# Designing a minibinder against a Deinococcus lipoprotein

Target, a Deinococcus lipoprotein or one domain of it: MKKSLFLASIVLLLTGCAENNAPTAKPEISLSAGRVTVVSGASEVTTEINLTRRNGHAEEVTLSVSGMPQGMCAVFEKSVLSASETVAKLRLKAINVPSQLYKLTVTADSPSAKTSTTLEVIVNIAD

Starting binder, 63 residues: DSEERLRRELATLLRQFEQQAEAILKAIEKTKSPRKRRRLRRSLEEVIEYFAQEFIRIIRAAQ

The two are predicted to dock like this:
């Protein structure tokens, strides 16, 4: 009886440690993008896209952006983030783009995790 | 591999340029107004210039 209770306690401690490594600790990523204003016909602007890595995610992440209207150019300074990187810079230029709010989709892709977020781009017209 | 990363960066940039240029070219095909067509051609020229500068920048950064 006494030895059985002792063994059960040791198993619970080991199980507790193993639960810290449970399948629920799958590598995860998430993106944070805000809102940026661009003046159509003016110089490009740069905005930051933040990547959060959780549960030991340490893979290369490939970034992409979609949903640009005609004339809106959106280019990452560096579209592949290494394991140690969590910030990407996106350059935006609006060439003859109508004044309105546009919602772009920014996607982060890696072997074990993929996520998307919305970047809101307000286009104003010069003159 | 730095060469492979450069190739992926260039391919991604090329895809966006092709999408933008094709959209403007299709808009030109559908537009009959000479004034609107000229405006679209100017927009295409600006897009070409922008992406040319981006291609050069990426290549120089990999030097």
């Amino acid at each position: 009886m006494k030895k059985s209770l002792f063994l059960a306690s040791i198993v619970l401690l080991l199980t507790g440690c193993a639960e810290n490594n449970a399948p629920t600790a799958k590598p995860e990523i998430s993106l944070s993008a805000g809102r940026v204003t661009v003046v159509s016909g003016a110089s490009e602007v740069t905005t930051e896209i933040n990547l959060t890595r959780r549960n030991g995610h340490a893979e290369e992440v490939t970034l992409s952006v979609s949903g640009m209207p005609q004339g809106m150019c959106a280019v990452f300074e560096k579209s592949v983030l290494s394991a140690s990187e969590t910030v990407a810079k996106l350059r935006l230029k609006a060439i003859n783009v109508p004044s309105q709010l546009y919602k772009l989709t920014v996607t982060a892709d890696s072997p074990s995790a993929k996520t998307s977020t919305t970047l809101e781009v307000i286009v104003n017209i010069a003159d | 591999d730095s060469e492979e990363r450069l190739r992926r960066e260039l391919a991604t940039l090329l895809r966006q340029f092709e999408q933008q240029a094709e959209a403007i070219l299709k808009a030109i095909e559908k537009t009959k107004s000479p004034r609107k067509r000229r405006r679209l051609r100017r927009s295409l020229e600006e897009v070409i210039e922008y992406f040319a500068q981006e291609f050069i920048r990426i290549i120089r950064a990999a030097q």

The target site combines strand residues (M72 to V75, R91 to K93) with loop residues, including E44, E60, M68 to G71, E77 to V80, I95 and N96. The binder lays two helices across it. Every structure here is computed, and every gain, loss or tie is an estimate rather than a measurement.

Each mutant is built on the running best, initially the starting binder, and compared with it. Substitutions are always in the binder, and the residues they contact belong to the target.

## The central patch around C73 and V75

What does Q20→L + V47→I + Y50→H + E54→D do? On helix 1, Q20 hydrogen-bonds to the target backbone at P69, G71 and M72. On helix 2, V47 grazes C73 and I95, Y50 hydrogen-bonds to E44 and rests on C73 and K93, and E54 lies against V75 near E44.

Result: The mutant is far less likely to bind, by the model, and has no reliable pose. Leucine cannot make the side-chain hydrogen bonds of Q20, which is one possible cause.

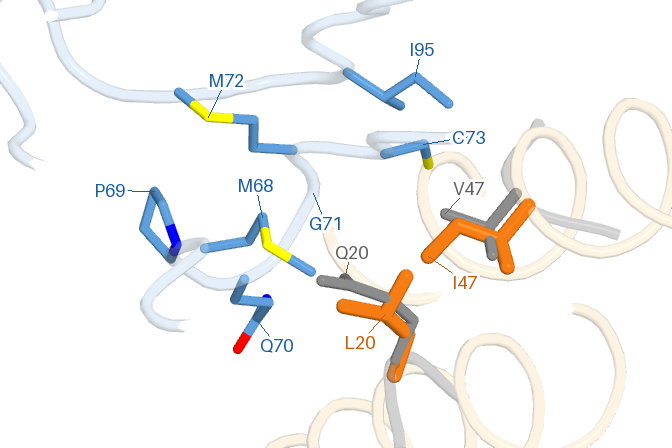
Q20→L and V47→I overlaid on the earlier pose near target P69 to C73 and I95, with old side chains gray, new ones orange and target residues blue. Throughout, dashed lines are the polar contacts of just the one model drawn; a bond that most other predictions lack is treated as absent in the text.

How does L13→F + Q16→F + E46→F + Y50→Q fare? L13 touches V75, Q16 meets M68 and A74 and hydrogen-bonds to the A74 backbone, E46 leans on I95, and Y50 spans E44, C73 and K93.

Result: Predicted affinity falls sharply, and the binder cannot be placed with confidence. The added rings may crowd the interface, while glutamine lacks tyrosine's broad face.

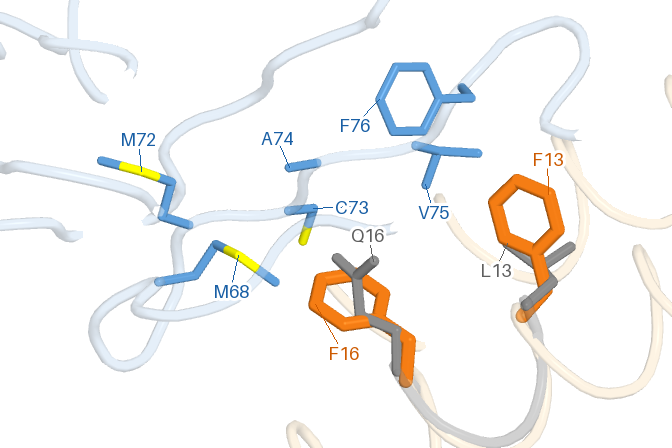
Q16→F and L13→F overlaid on the earlier pose, beside target M68, A74 and V75.

## The flanking loops and the strand face

What follows from R8→I + E9→Y + L40→I + R57→E? R8 forms a salt bridge with E60, and E9 sits against K78 and S79, hydrogen-bonding to the latter. L40 brushes Q70, and R57 lies on the similarly charged R91.

Result: Predicted binding is weaker. E57 pairs with R91, Y9 reaches V75 and the F76 backbone, and binder Y50 gains V75. However, I8 only skims T62, I40 has no steady partner, and binder S43 loses its bond to N96. The lost polar contacts may outweigh the new ones.

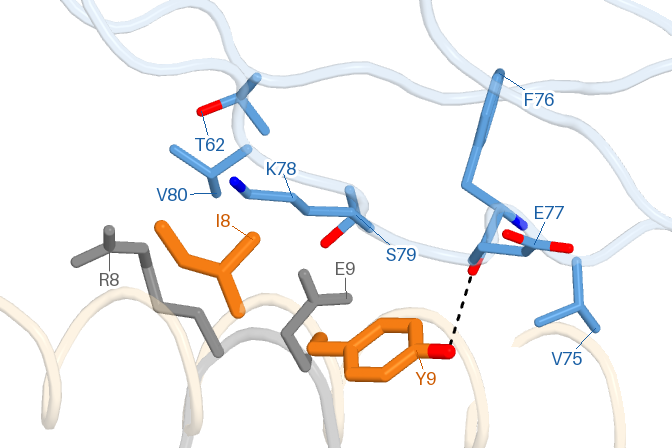
E9→Y and R8→I near target T62 and V75 to V80.

And Q16→V + R57→Q? Q16 contacts M68 and the A74 backbone, while R57 presses on R91.

Result: The modelled interaction gets weaker. Q57 hydrogen-bonds to R91, but V16 hardly reaches A74. Valine is short and a poor helix former, which may contribute.

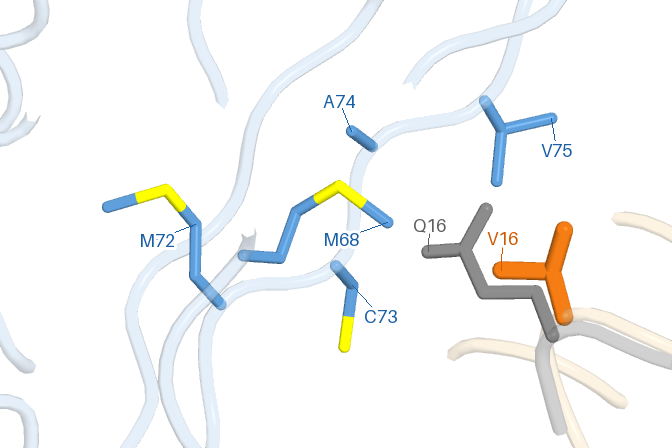
Q16→V beside target M68 and A74.

What happens with R39→Y + F51→K? Both are on helix 2, where R39 is in slight contact with N96 and F51 covers C73.

Result: This mutant is predicted to bind much more weakly, with no dependable pose. A charged lysine probably suits the nonpolar surface at C73 poorly, though Y39 may share the blame.

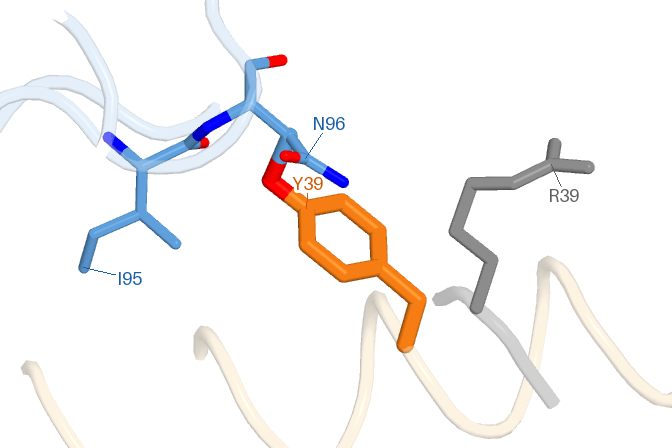
R39→Y near target I95 and N96.

What about L13→I + Y50→Q + E54→D + R57→L? L13 and E54 both touch V75, Y50 bonds to E44 over C73 and K93, and R57 contacts R91.

Result: Predicted affinity drops steeply, and no convincing complex emerges. Smaller side chains at 50, 54 and 57 may leave the target's strands poorly covered.

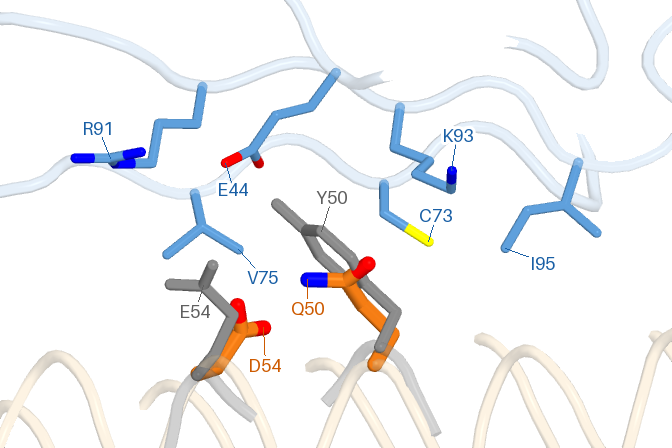
Y50→Q and E54→D overlaid on the earlier pose, near target E44, C73, V75 and K93.

How does the model treat E46→I + F51→L? E46 rests against I95, and F51 against C73.

Result: Predicted binding is far weaker, and the pose is uncertain. Both new residues are nonpolar, so shape may matter here as well as hydrophobicity.

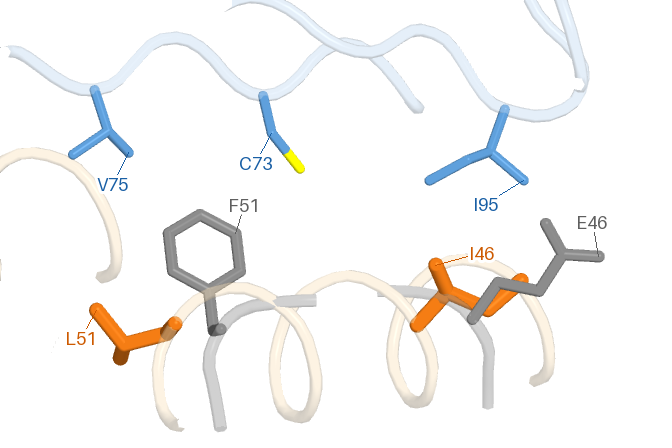
E46→I and F51→L near target C73, V75 and I95.

## From the Q70 loop to R91

What does A23→S + R57→K bring? A23, on helix 1, only grazes Q70, and R57 lies against R91.

Result: Predicted affinity rises, and this mutant becomes the running best. S23 hydrogen-bonds to Q70, and K57 forms a salt bridge with E44 while staying near R91, although binder E9 loses a hydrogen bond to S79. Either new polar link could explain the gain.

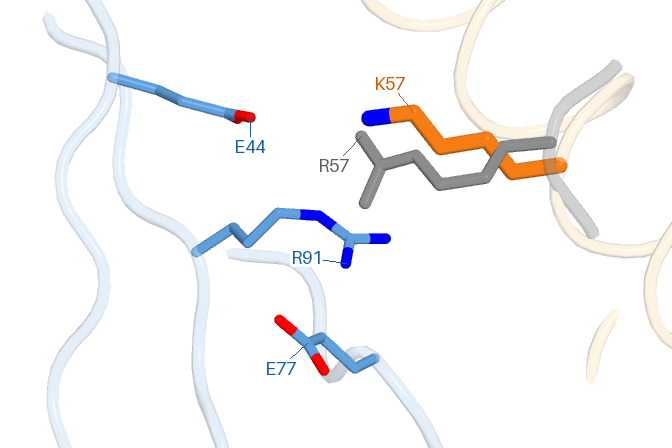
R57→K with target E44, E77 and R91.

What is the effect of S23→N + E46→Y? S23 hydrogen-bonds to Q70, and E46 contacts I95.

Result: By the model, the mutant is much less likely to bind, and its placement is unreliable. Both side chains grow, so crowding at either position is plausible.

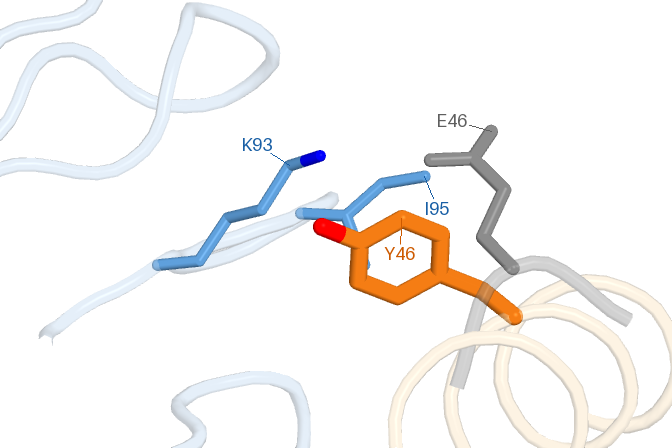
E46→Y beside target K93 and I95.

Where does Q16→L + E54→V lead? Q16 touches M68 and bonds to the A74 backbone. E54 lies on V75 near E44 and now has a salt bridge with R91.

Result: Predicted binding is about the same, and the running best stays. L16 lightly touches M68, A74 and V75, V54 skims V75 and R91, and binder E9 recovers contacts with S79. That recovery, or removing an acid near E44, may offset the lost bonds.

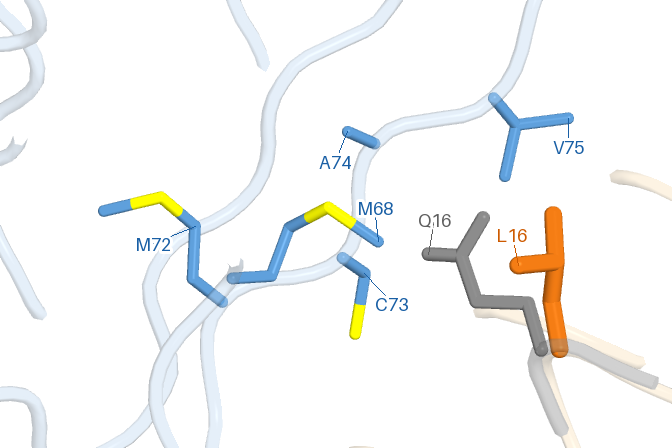
Q16→L near target M68, A74 and V75.

How does Q20→L + S23→H turn out? Q20 bonds to the backbone of P69, G71 and M72, and both residues contact Q70.

Result: The modelled interaction gets far weaker, leaving no trustworthy pose. Losing the Q20 amide is again a suspect, but the bulky histidine could also obstruct the loop.

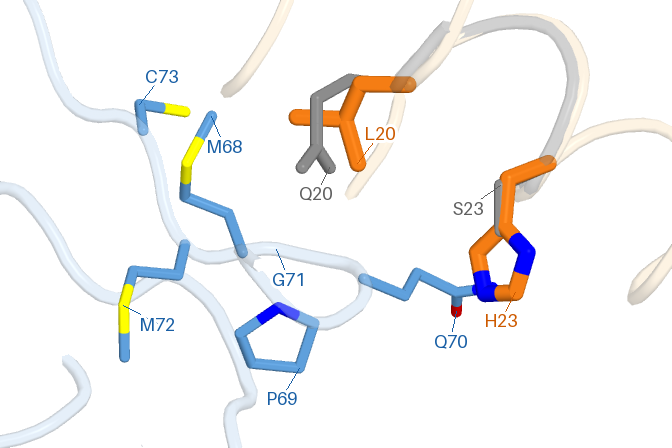
Q20→L and S23→H overlaid on the earlier pose, along target M68 to C73.

What comes of L13→N + L40→K + Y50→R + F51→L? L13 meets V75, L40 brushes Q70, Y50 contacts E44, C73 and K93, and F51 covers C73.

Result: Predicted affinity falls a long way, and the model settles on no clear pose. Removing both aromatic rings and making position 13 polar probably dismantles the nonpolar centre of the interface.

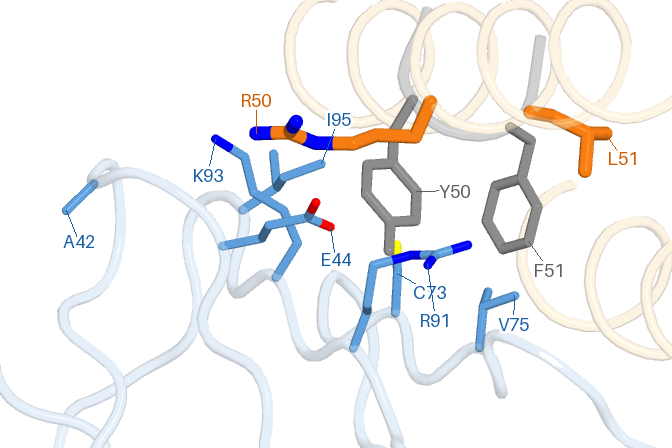
Y50→R and F51→L overlaid on the earlier pose, near target E44, C73, V75 and K93.

What does S23→A + R39→K + E54→Q + K57→R do? S23 bonds to Q70, and R39 rests on N96. E54 touches V75 and pairs with R91 but is close to E44, the salt-bridge partner of K57.

Result: This mutant is predicted to bind more tightly and takes over as the running best. K39 hydrogen-bonds to N96, Q54 keeps V75 and hydrogen-bonds to R91, and R57 bridges to E44 while lying on R91. Binder Y50 and F51 add packing against E44 and V75, respectively, while A23 gives up the bonds to Q70. A neutral amide at 54 plausibly relieves repulsion from E44 without abandoning R91, though no substitution is tested alone.

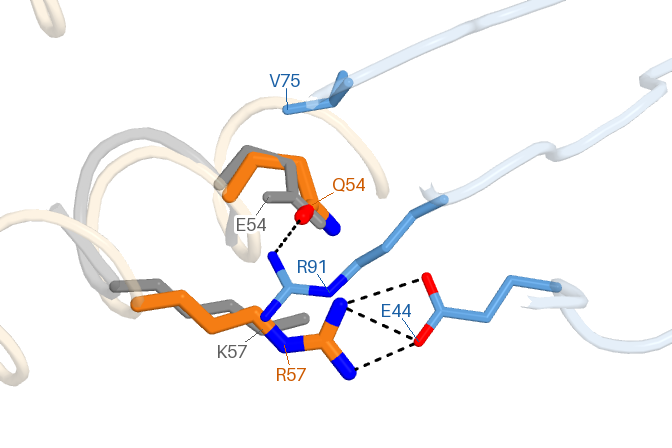
E54→Q and K57→R with target E44, V75 and R91.

What about E46→D + Q54→K? E46 leans on I95, while Q54 touches V75 and bonds to R91.

Result: Predicted binding is much weaker, and the binder adopts a different pose. There, D46 grazes target R35 and K54 has no lasting contact. Lysine may be repelled by R91, and aspartate may be too short for I95.

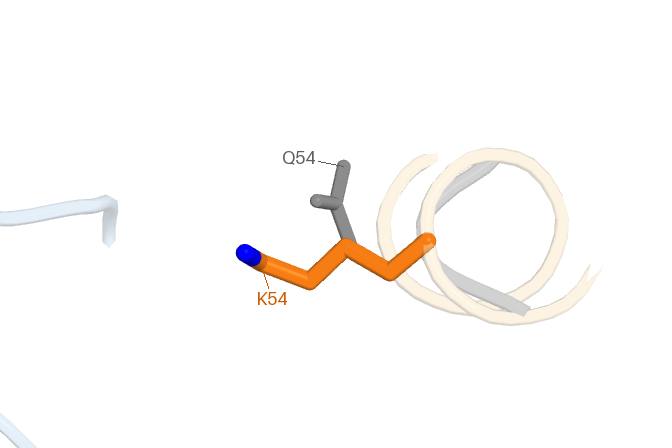
Q54→K with the earlier binder overlaid on the mutant's pose, and no target residue in view.

## The edge at E60 and S79

How does E3→L + R5→Q compare? At the start of helix 1, E3 has no steady partner, while R5 pairs with E60 and touches V80.

Result: Predicted affinity is essentially unchanged, so the running best is kept. Neither L3 nor Q5 holds a contact, and binder R8 loses E60 while F51 loses V75. The salt bridges to E60 seem to add little, perhaps because water competes for them.

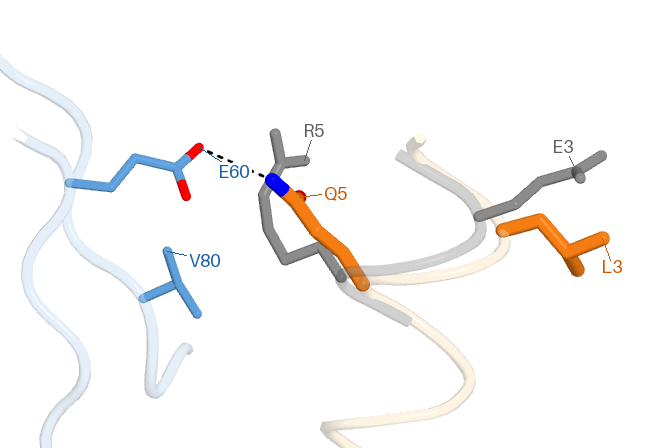
R5→Q and E3→L, with target E60 and V80.

What happens with E9→D + K32→R? E9 sits against K78 and S79 and hydrogen-bonds to the S79 side chain and backbone. K32, in the binder's loop, has no steady contact.

Result: The modelled interaction holds about level, and the mutant is not carried forward. D9 keeps a hydrogen bond to S79, which may be enough, and R32 makes no stable contact.

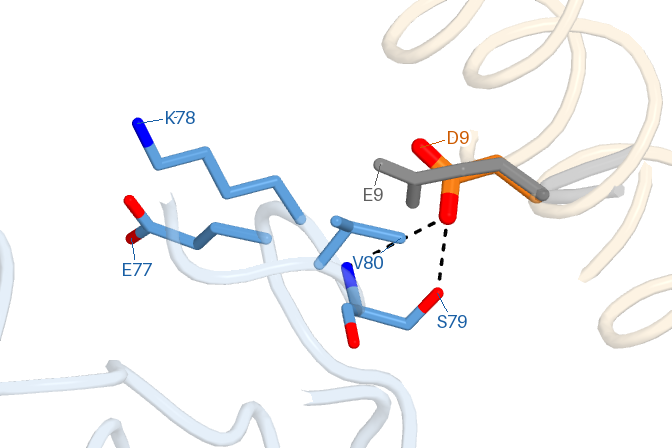
E9→D beside target E77 to V80.

## The final complex

The best design overall is the S23→A + R39→K + E54→Q + K57→R mutant: DSEERLRRELATLLRQFEQQAEAILKAIEKTKSPRKRRKLRRSLEEVIEYFAQQFIRIIRAAQ

Because positions 23 and 57 revert, it differs from the start only by R39→K + E54→Q. Its predicted binding is stronger than the starting binder's, and its interface is modelled with confidence.

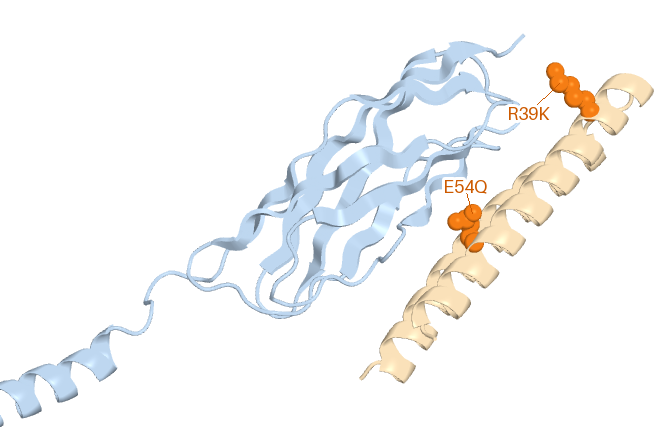
The final complex, with the target pale blue, the binder pale orange and the side chains that differ from the start as orange spheres.

## What this target wants

The predictions favor a nonpolar centre, with binder L13, Y50 and F51 covering target C73 and V75, and an amide at 20 to meet the backbone of the Q70 loop. Every mutant that replaces Y50, F51 or Q20 loses its pose, though always with other substitutions present.

Around that centre, they favor glutamine at 54 for V75 and R91, arginine or lysine at 57 for E44, lysine at 39 for N96, glutamate at 46 against I95, and a small alanine or serine at 23. Position 16 accepts glutamine or, alongside V54, leucine. The edge at binder positions 5 and 9 appears more tolerant.

The modelled losses, all from combined substitutions, argue against larger residues at 23, aromatic rings at 46, aspartate or lysine at 54, and removing the rings at 50 and 51.